The target is an archaeal dinitrogenase iron-molybdenum cofactor biosynthesis protein, and the binder is a 70-residue minibinder.

Target sequence: MRIAASTTKGGLDDVVTDIFGRAPCFTIVDVKDGKVGSFEVVKNESAAASGGAGIAASQLMVDRDVDAVLTGKLGPNAYNVLNAAGIKVYMAAGIKVSEAVEKLLRGELEEITAPSGGKGGGMGRGMGRGMGRGMGRGRF

Starting binder: MRELLRKTRDALDKGSPMIPNYFIALKKLLRGEAHEEHNRLYERVKARGDFSLTPEELREIRRFVDEQLQ

Computed backbone of the complex, before any changes:
Amino acid sequence: MRIAASTTKGGLDDVVTDIFGRAPCFTIVDVKDGKVGSFEVVKNESAAASGGAGIAASQLMVDRDVDAVLTGKLGPNAYNVLNAAGIKVYMAAGIKVSEAVEKLLRGELEEITAPSGGKGGGMGRGMGRGMGRGMGRGRF
Amino acid sequence: MRELLRKTRDALDKGSPMIPNYFIALKKLLRGEAHEEHNRLYERVKARGDFSLTPEELREIRRFVDEQLQ
Repeated sequence: MRIAASTTKGGLDDVVTDIFGRAPCFTIVDVKDGKVGSFEVVKNESAAASGGAGIAASQLMVDRDVDAVLTGKLGPNAYNVLNAAGIKVYMAAGIKVSEAVEKLLRGELEEITAPSGGKGGGMGRGMGRGMGRGMGRGRF
Repeated sequence: MRELLRKTRDALDKGSPMIPNYFIALKKLLRGEAHEEHNRLYERVKARGDFSLTPEELREIRRFVDEQLQ
């Protein structure tokens, strides 16, 4: 089982980032028989791209044969690729990679089953700003 | 895997913006000769630096998908 965490510097002691598509690197951990084995750090060459970072990051997960992703927010294009490929995504932002992997194996992480949308909208109580809800939603 | 192939065919029929997403995802799920055939086009597209599929590439994908669903 190969688990990818979005990370800043990489490694098991690094912290899972809030974002997926523009994370500086991914820490890919091999798990065998419920035990953490080796890991590698893969630079995200698309992190600074003007567009398409989410698709490119998801393509990287496919190319590296990743089975699960540990991250924070991701856009609809990133989520759609991962979901179509059968790659499950879990909320682990702010958690150390080694701890996040253990929590995943214990079933303690929340699965992300929908992409991050834009801000505002019907859930934004007390905002006080006039924001259109449907404009540009579901795109990254 | 057959479900993803059907989704890809439906997306091609509609000209959906999801076609690149499904094309990428197929690499993960395909096995054997089907994977090898898909991967030849996948690696060509990847070498171009983006997954904006040309009309010719879309026709290749449709041919591939139709063959797999037969």

The site is mostly helical. It combines the target's nonpolar I55, V62, V81, A84, A85 and I87 with polar Q59 and N80 and acidic D63, D65 and D67. The starting binder meets it with helix 2, part of helix 3 and a loop.

All structures and binding outcomes here are computed predictions, and none comes from an assay. Each variant is built on the running best and compared with it, and its substitutions carry forward only if predicted binding improves.

## Variant 1: K46N

Under K46N, the interface is predicted to become weaker. K46, on binder helix 3, forms a salt bridge with target D63. Asparagine instead hydrogen-bonds to target Q59, and binder Y42 no longer rests against D63. The neutral hydrogen bond seems a poor exchange for the charge pair.

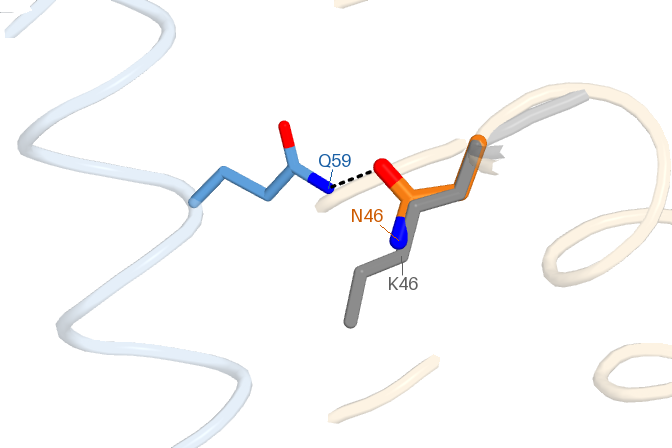
K46N near target Q59, with the old binder laid onto the new pose, the old side chain gray, the new one orange and the target residue blue. Only one of the repeated predictions is pictured each time, with dashes for its possible hydrogen bonds; the text goes by what most predictions agree on, which may be fewer bonds.

## Variant 2: K27Q

Introduce K27Q and what you get is no real shift in predicted binding. The lysine, on binder helix 2, lies against target V62 and D63. Glutamine keeps only V62, which binder K28 now also touches, perhaps offsetting the loss. The substitution is not kept.

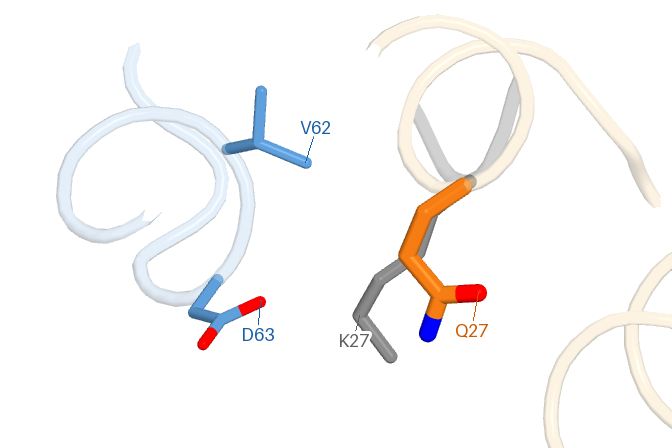
K27Q beside target V62 and D63.

## Variant 3: K28Y

Introduced into this binder, K28Y is a large setback for predicted binding. K28, on helix 2, forms salt bridges with target D65 and D67 and lies against A85 and I87. With tyrosine, the binder cannot be placed reliably, plausibly because a bulky neutral ring cannot replace those charge pairs.

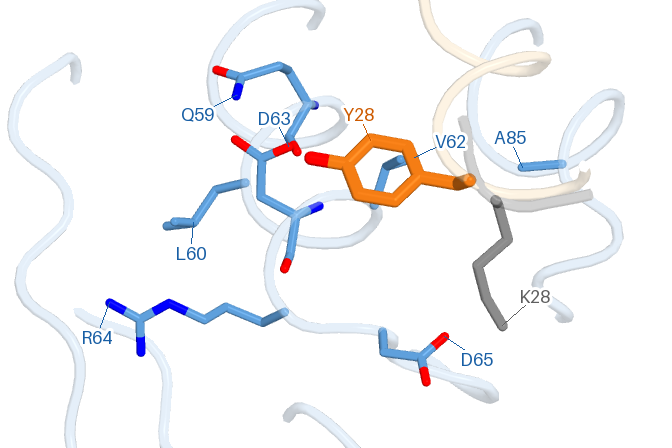
K28Y laid onto the earlier design's pose, with target residues including V62, D63, D65 and A85.

## Variant 4: Y42H

Put simply, Y42H is expected to make this binder stick much less tightly. From helix 3, Y42 hydrogen-bonds to target Q59 and D63 and leans on the latter. Histidine may be too short to reach both, though its binding mode is too uncertain to tell.

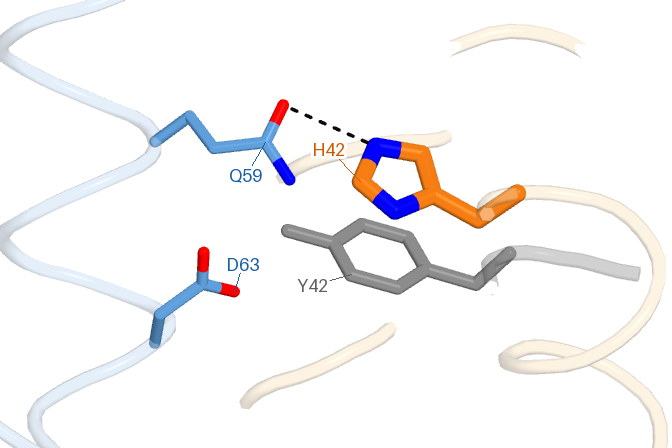
Y42H with target Q59 and D63.

## Variant 5: K27L

Under K27L, the modelled interface becomes far weaker, with no dependable bound arrangement. Since glutamine is tolerated at this binder position, charge loss alone is an unlikely cause. Branched, nonpolar leucine may suit target V62 but sit badly beside acidic D63.

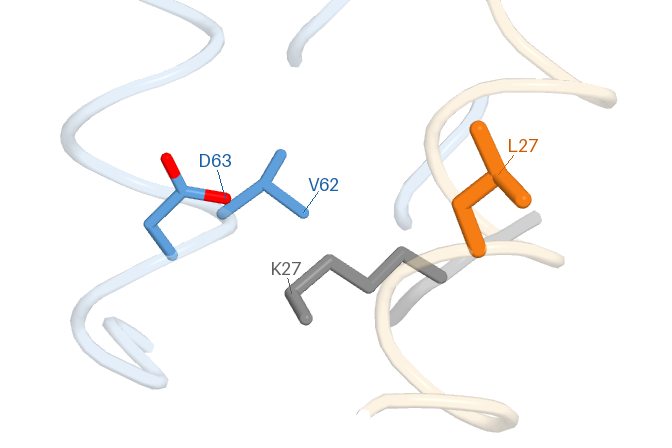
K27L with target V62 and D63.

## Variant 6: R40P

Introduce R40P and the prediction is a steep decline in binding. Binder R40 has no stable contact with the target, yet the variant's placement becomes uncertain. Proline lacks a backbone amide hydrogen and probably disrupts helix 3, which presents Y42 and K46.

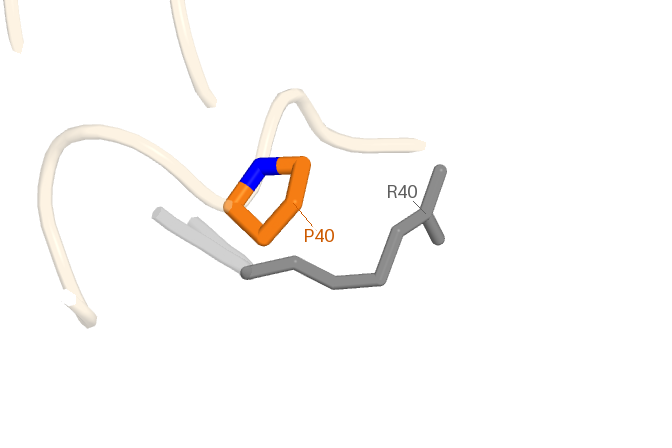
R40P, with no target residue near enough to draw.

## Variant 7: N21I

In this binder, N21I is an improvement for predicted binding and gives a new running best. The asparagine on helix 2 touches only target V81, whereas isoleucine reaches N80 as well. A nonpolar side chain likely matches the valine better and avoids burying a polar amide.

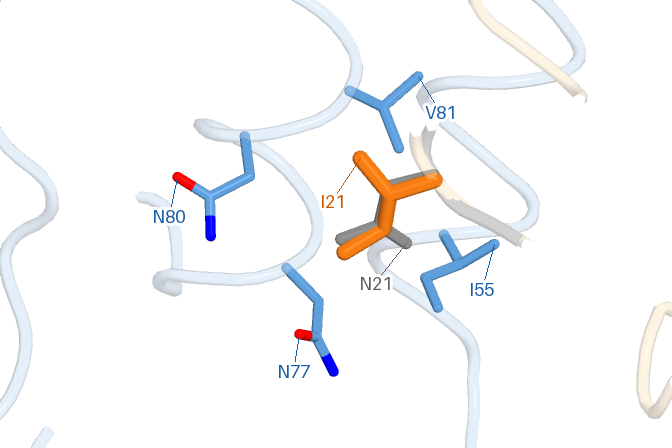
N21I among target I55, N77, N80 and V81.

## Variant 8: K27F+Y42I

K27F+Y42I is predicted to make the binder hold on far less tightly. In the running best, binder K27 now forms a salt bridge with target D63, while Y42 hydrogen-bonds to target Q59 and D63. Neither replacement can make such bonds, a likely reason no clear binding mode emerges, but their effects cannot be separated.

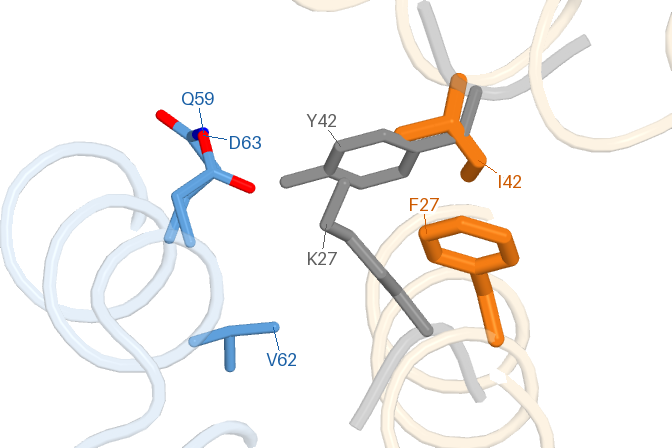
K27F+Y42I laid onto the earlier design's pose, with target Q59, V62 and D63.

## Variant 9: I24L+K28N

Under I24L+K28N, the computed interface becomes much weaker and its geometry unreliable. I24, on binder helix 2, nestles against target Q59, V62 and V81, and leucine changes that shape. Asparagine removes the charge that K28 offers target D65 and D67. Either change could be responsible.

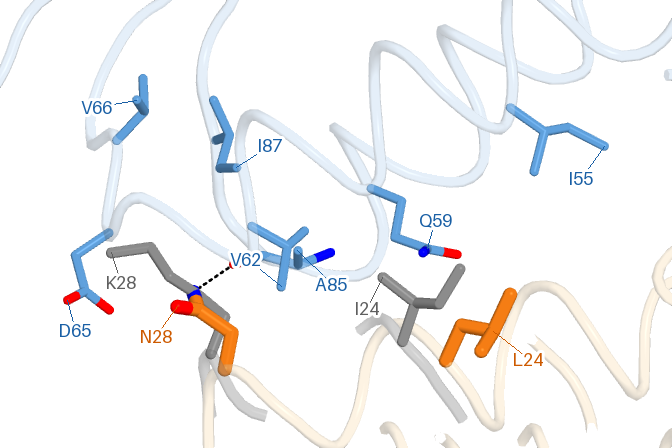
I24L+K28N with target residues including Q59, V62, D65, A85 and I87.

## Variant 10: L4I+K46G

Introduce L4I+K46G and predicted binding falls sharply. Position 4, on binder helix 1, only grazes target A84 with either side chain. Glycine gives up the K46 salt bridge to target D63, and binder K27 loses its own bridge there. Those losses and glycine's tendency to loosen helices are plausible causes, although L4I may contribute.

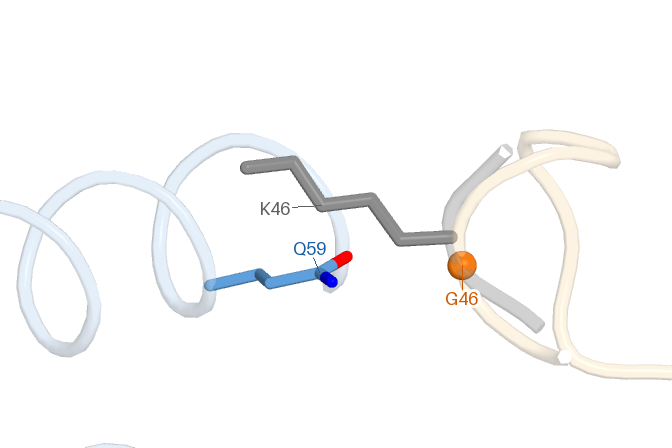
K46G near target Q59, with the old binder laid onto the new pose.

## Variant 11: F51H

Introduced here, F51H is a predicted improvement for binding and is carried forward. The phenylalanine, in a binder loop, rests on target Q59 alone. Histidine hydrogen-bonds to Q59 and touches target I55 and A56, although binder K27 loses some close contact with D63. The smaller, polar ring appears to fit this mixed surface better.

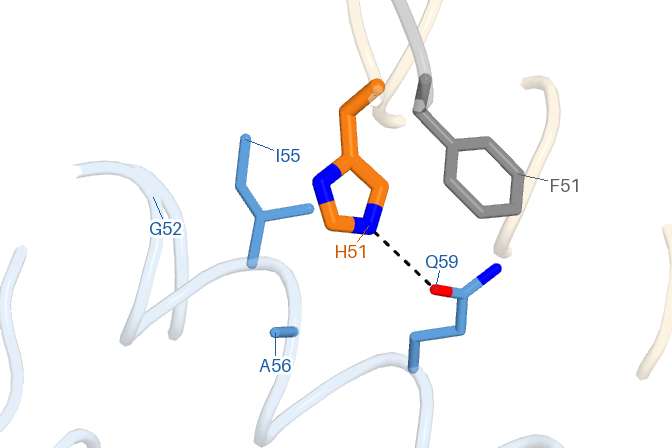
F51H with target G52, I55, A56 and Q59.

## Variant 12: D66E

Put simply, D66E is expected to leave the binder sticking about as before. Neither acidic side chain at this position on binder helix 4 engages the target consistently, so the extra length probably matters little. The running best keeps aspartate.

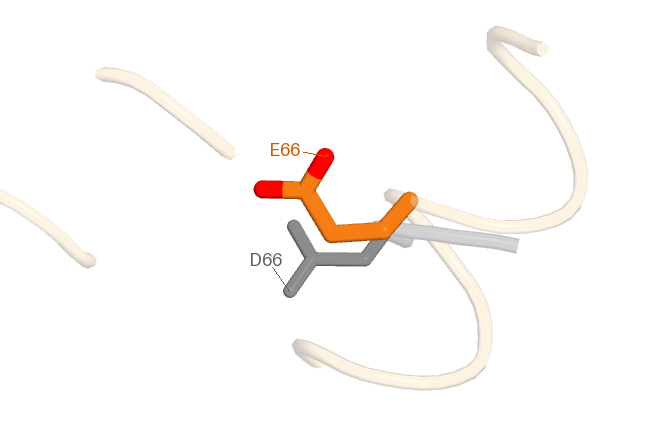
D66E, with no target residue within drawing range.

## Variant 13: Y22R

Under Y22R, the interface is predicted to become far weaker. Y22, on binder helix 2, covers target A84, while arginine finds no lasting partner. Binder K27 also trades its salt bridge with target D63 for simple contact. A broad ring seems to suit the alanine better than a flexible, charged chain.

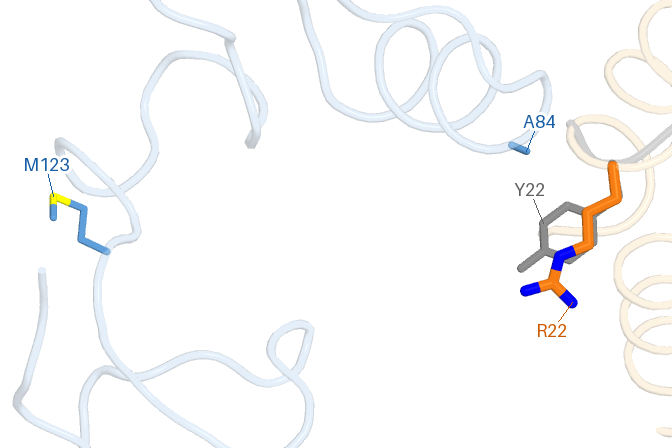
Y22R with target A84 and M123.

## Variant 14: I24W+Y42R

Introduce I24W+Y42R and what you get is a large decline in computed binding, with no trustworthy placement. Tryptophan may be too big for the space binder I24 fills against target Q59, V62 and V81. Arginine may fail to reproduce the tyrosine's bonds to Q59 and D63. Neither substitution is tested alone.

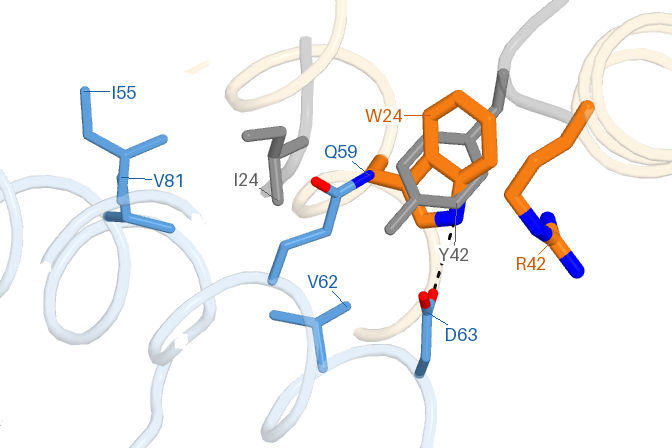
I24W+Y42R among target I55, Q59, V62, D63 and V81.

## Variant 15: P20I+I61L

In this binder, P20I+I61L is a gain for predicted binding, and both substitutions join the running best. Neither original residue contacts the target steadily. The new I20, on helix 2, brushes target I55, while L61, on helix 4, stays out of the interface. Binder I21 gains contact with target I55, and K28 with target V62. Replacing proline may help helix 2 settle, but the credit belongs to the pair.

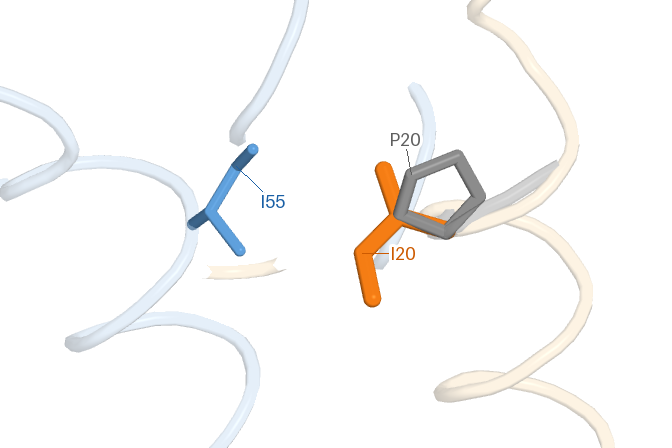
P20I beside target I55.

## Variant 16: K14A+H35F

K14A+H35F leaves the binder's predicted grip about the same and is not adopted. These positions, on binder helices 1 and 3, have no regular target partner before or after. Binder I21 loses its contact with target I55 at no evident cost.

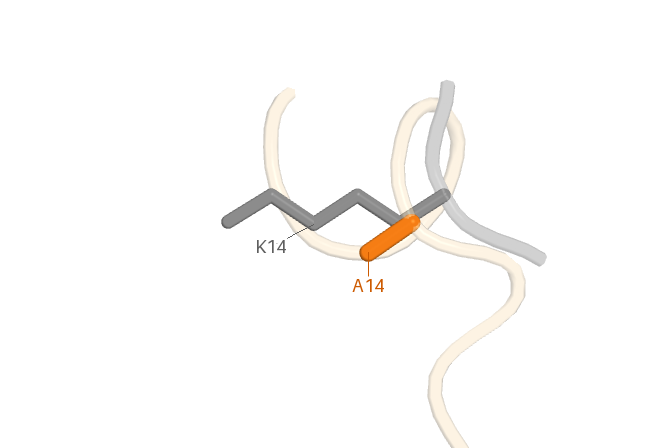
K14A, with no target residue close enough to show.

## Variant 17: M1P+H35F

Under M1P+H35F, the modelled interface becomes stronger, and both substitutions are kept. Neither the binder's first residue nor position 35 holds a target contact before or after, and binder I21 again loses target I55, so the contacts do not explain the gain. H35F also appears in a neutral pairing, but neither substitution is isolated.

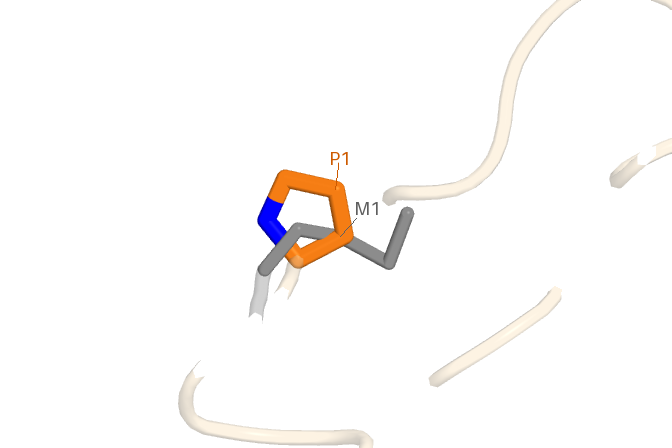
M1P, with no target residue near enough to appear.

## The resulting design

The overall best carries M1P+P20I+N21I+H35F+F51H+I61L. It is predicted to bind far better than the starting binder, and its interface is modelled with confidence.

Final binder: PRELLRKTRDALDKGSPMIIIYFIALKKLLRGEAFEEHNRLYERVKARGDHSLTPEELRELRRFVDEQLQ

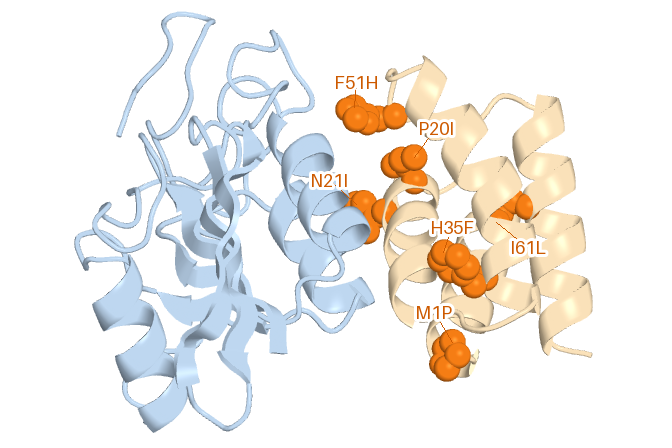
The whole final complex, with the target pale blue, the binder pale orange and the side chains that differ from the start as orange spheres.

The predictions favor a largely nonpolar face on binder helix 2: isoleucine at 21 against target N80 and V81, tyrosine at 22 over A84, and isoleucine at 24 against Q59, V62 and V81, though position 24 is only varied alongside other changes. Binder M18, A25 and L29 complete this face and remain untested.

Around that face, they favor charged and hydrogen-bonding side chains: lysine at 28 for target D65 and D67, lysine at 46 for D63, and tyrosine at 42 for Q59 and D63. Binder position 27 suits a long polar residue, lysine or, in the starting design, glutamine. At 51, histidine is preferred to phenylalanine and lies against target I55 and A56, although its hydrogen bond to Q59 is absent from the final model.

For predicted binding, the changes to avoid are removing the binder's charge at 28 or 46, putting a nonpolar residue at 27, shortening Y42, exchanging Y22 for arginine, and placing proline in the middle of helix 3.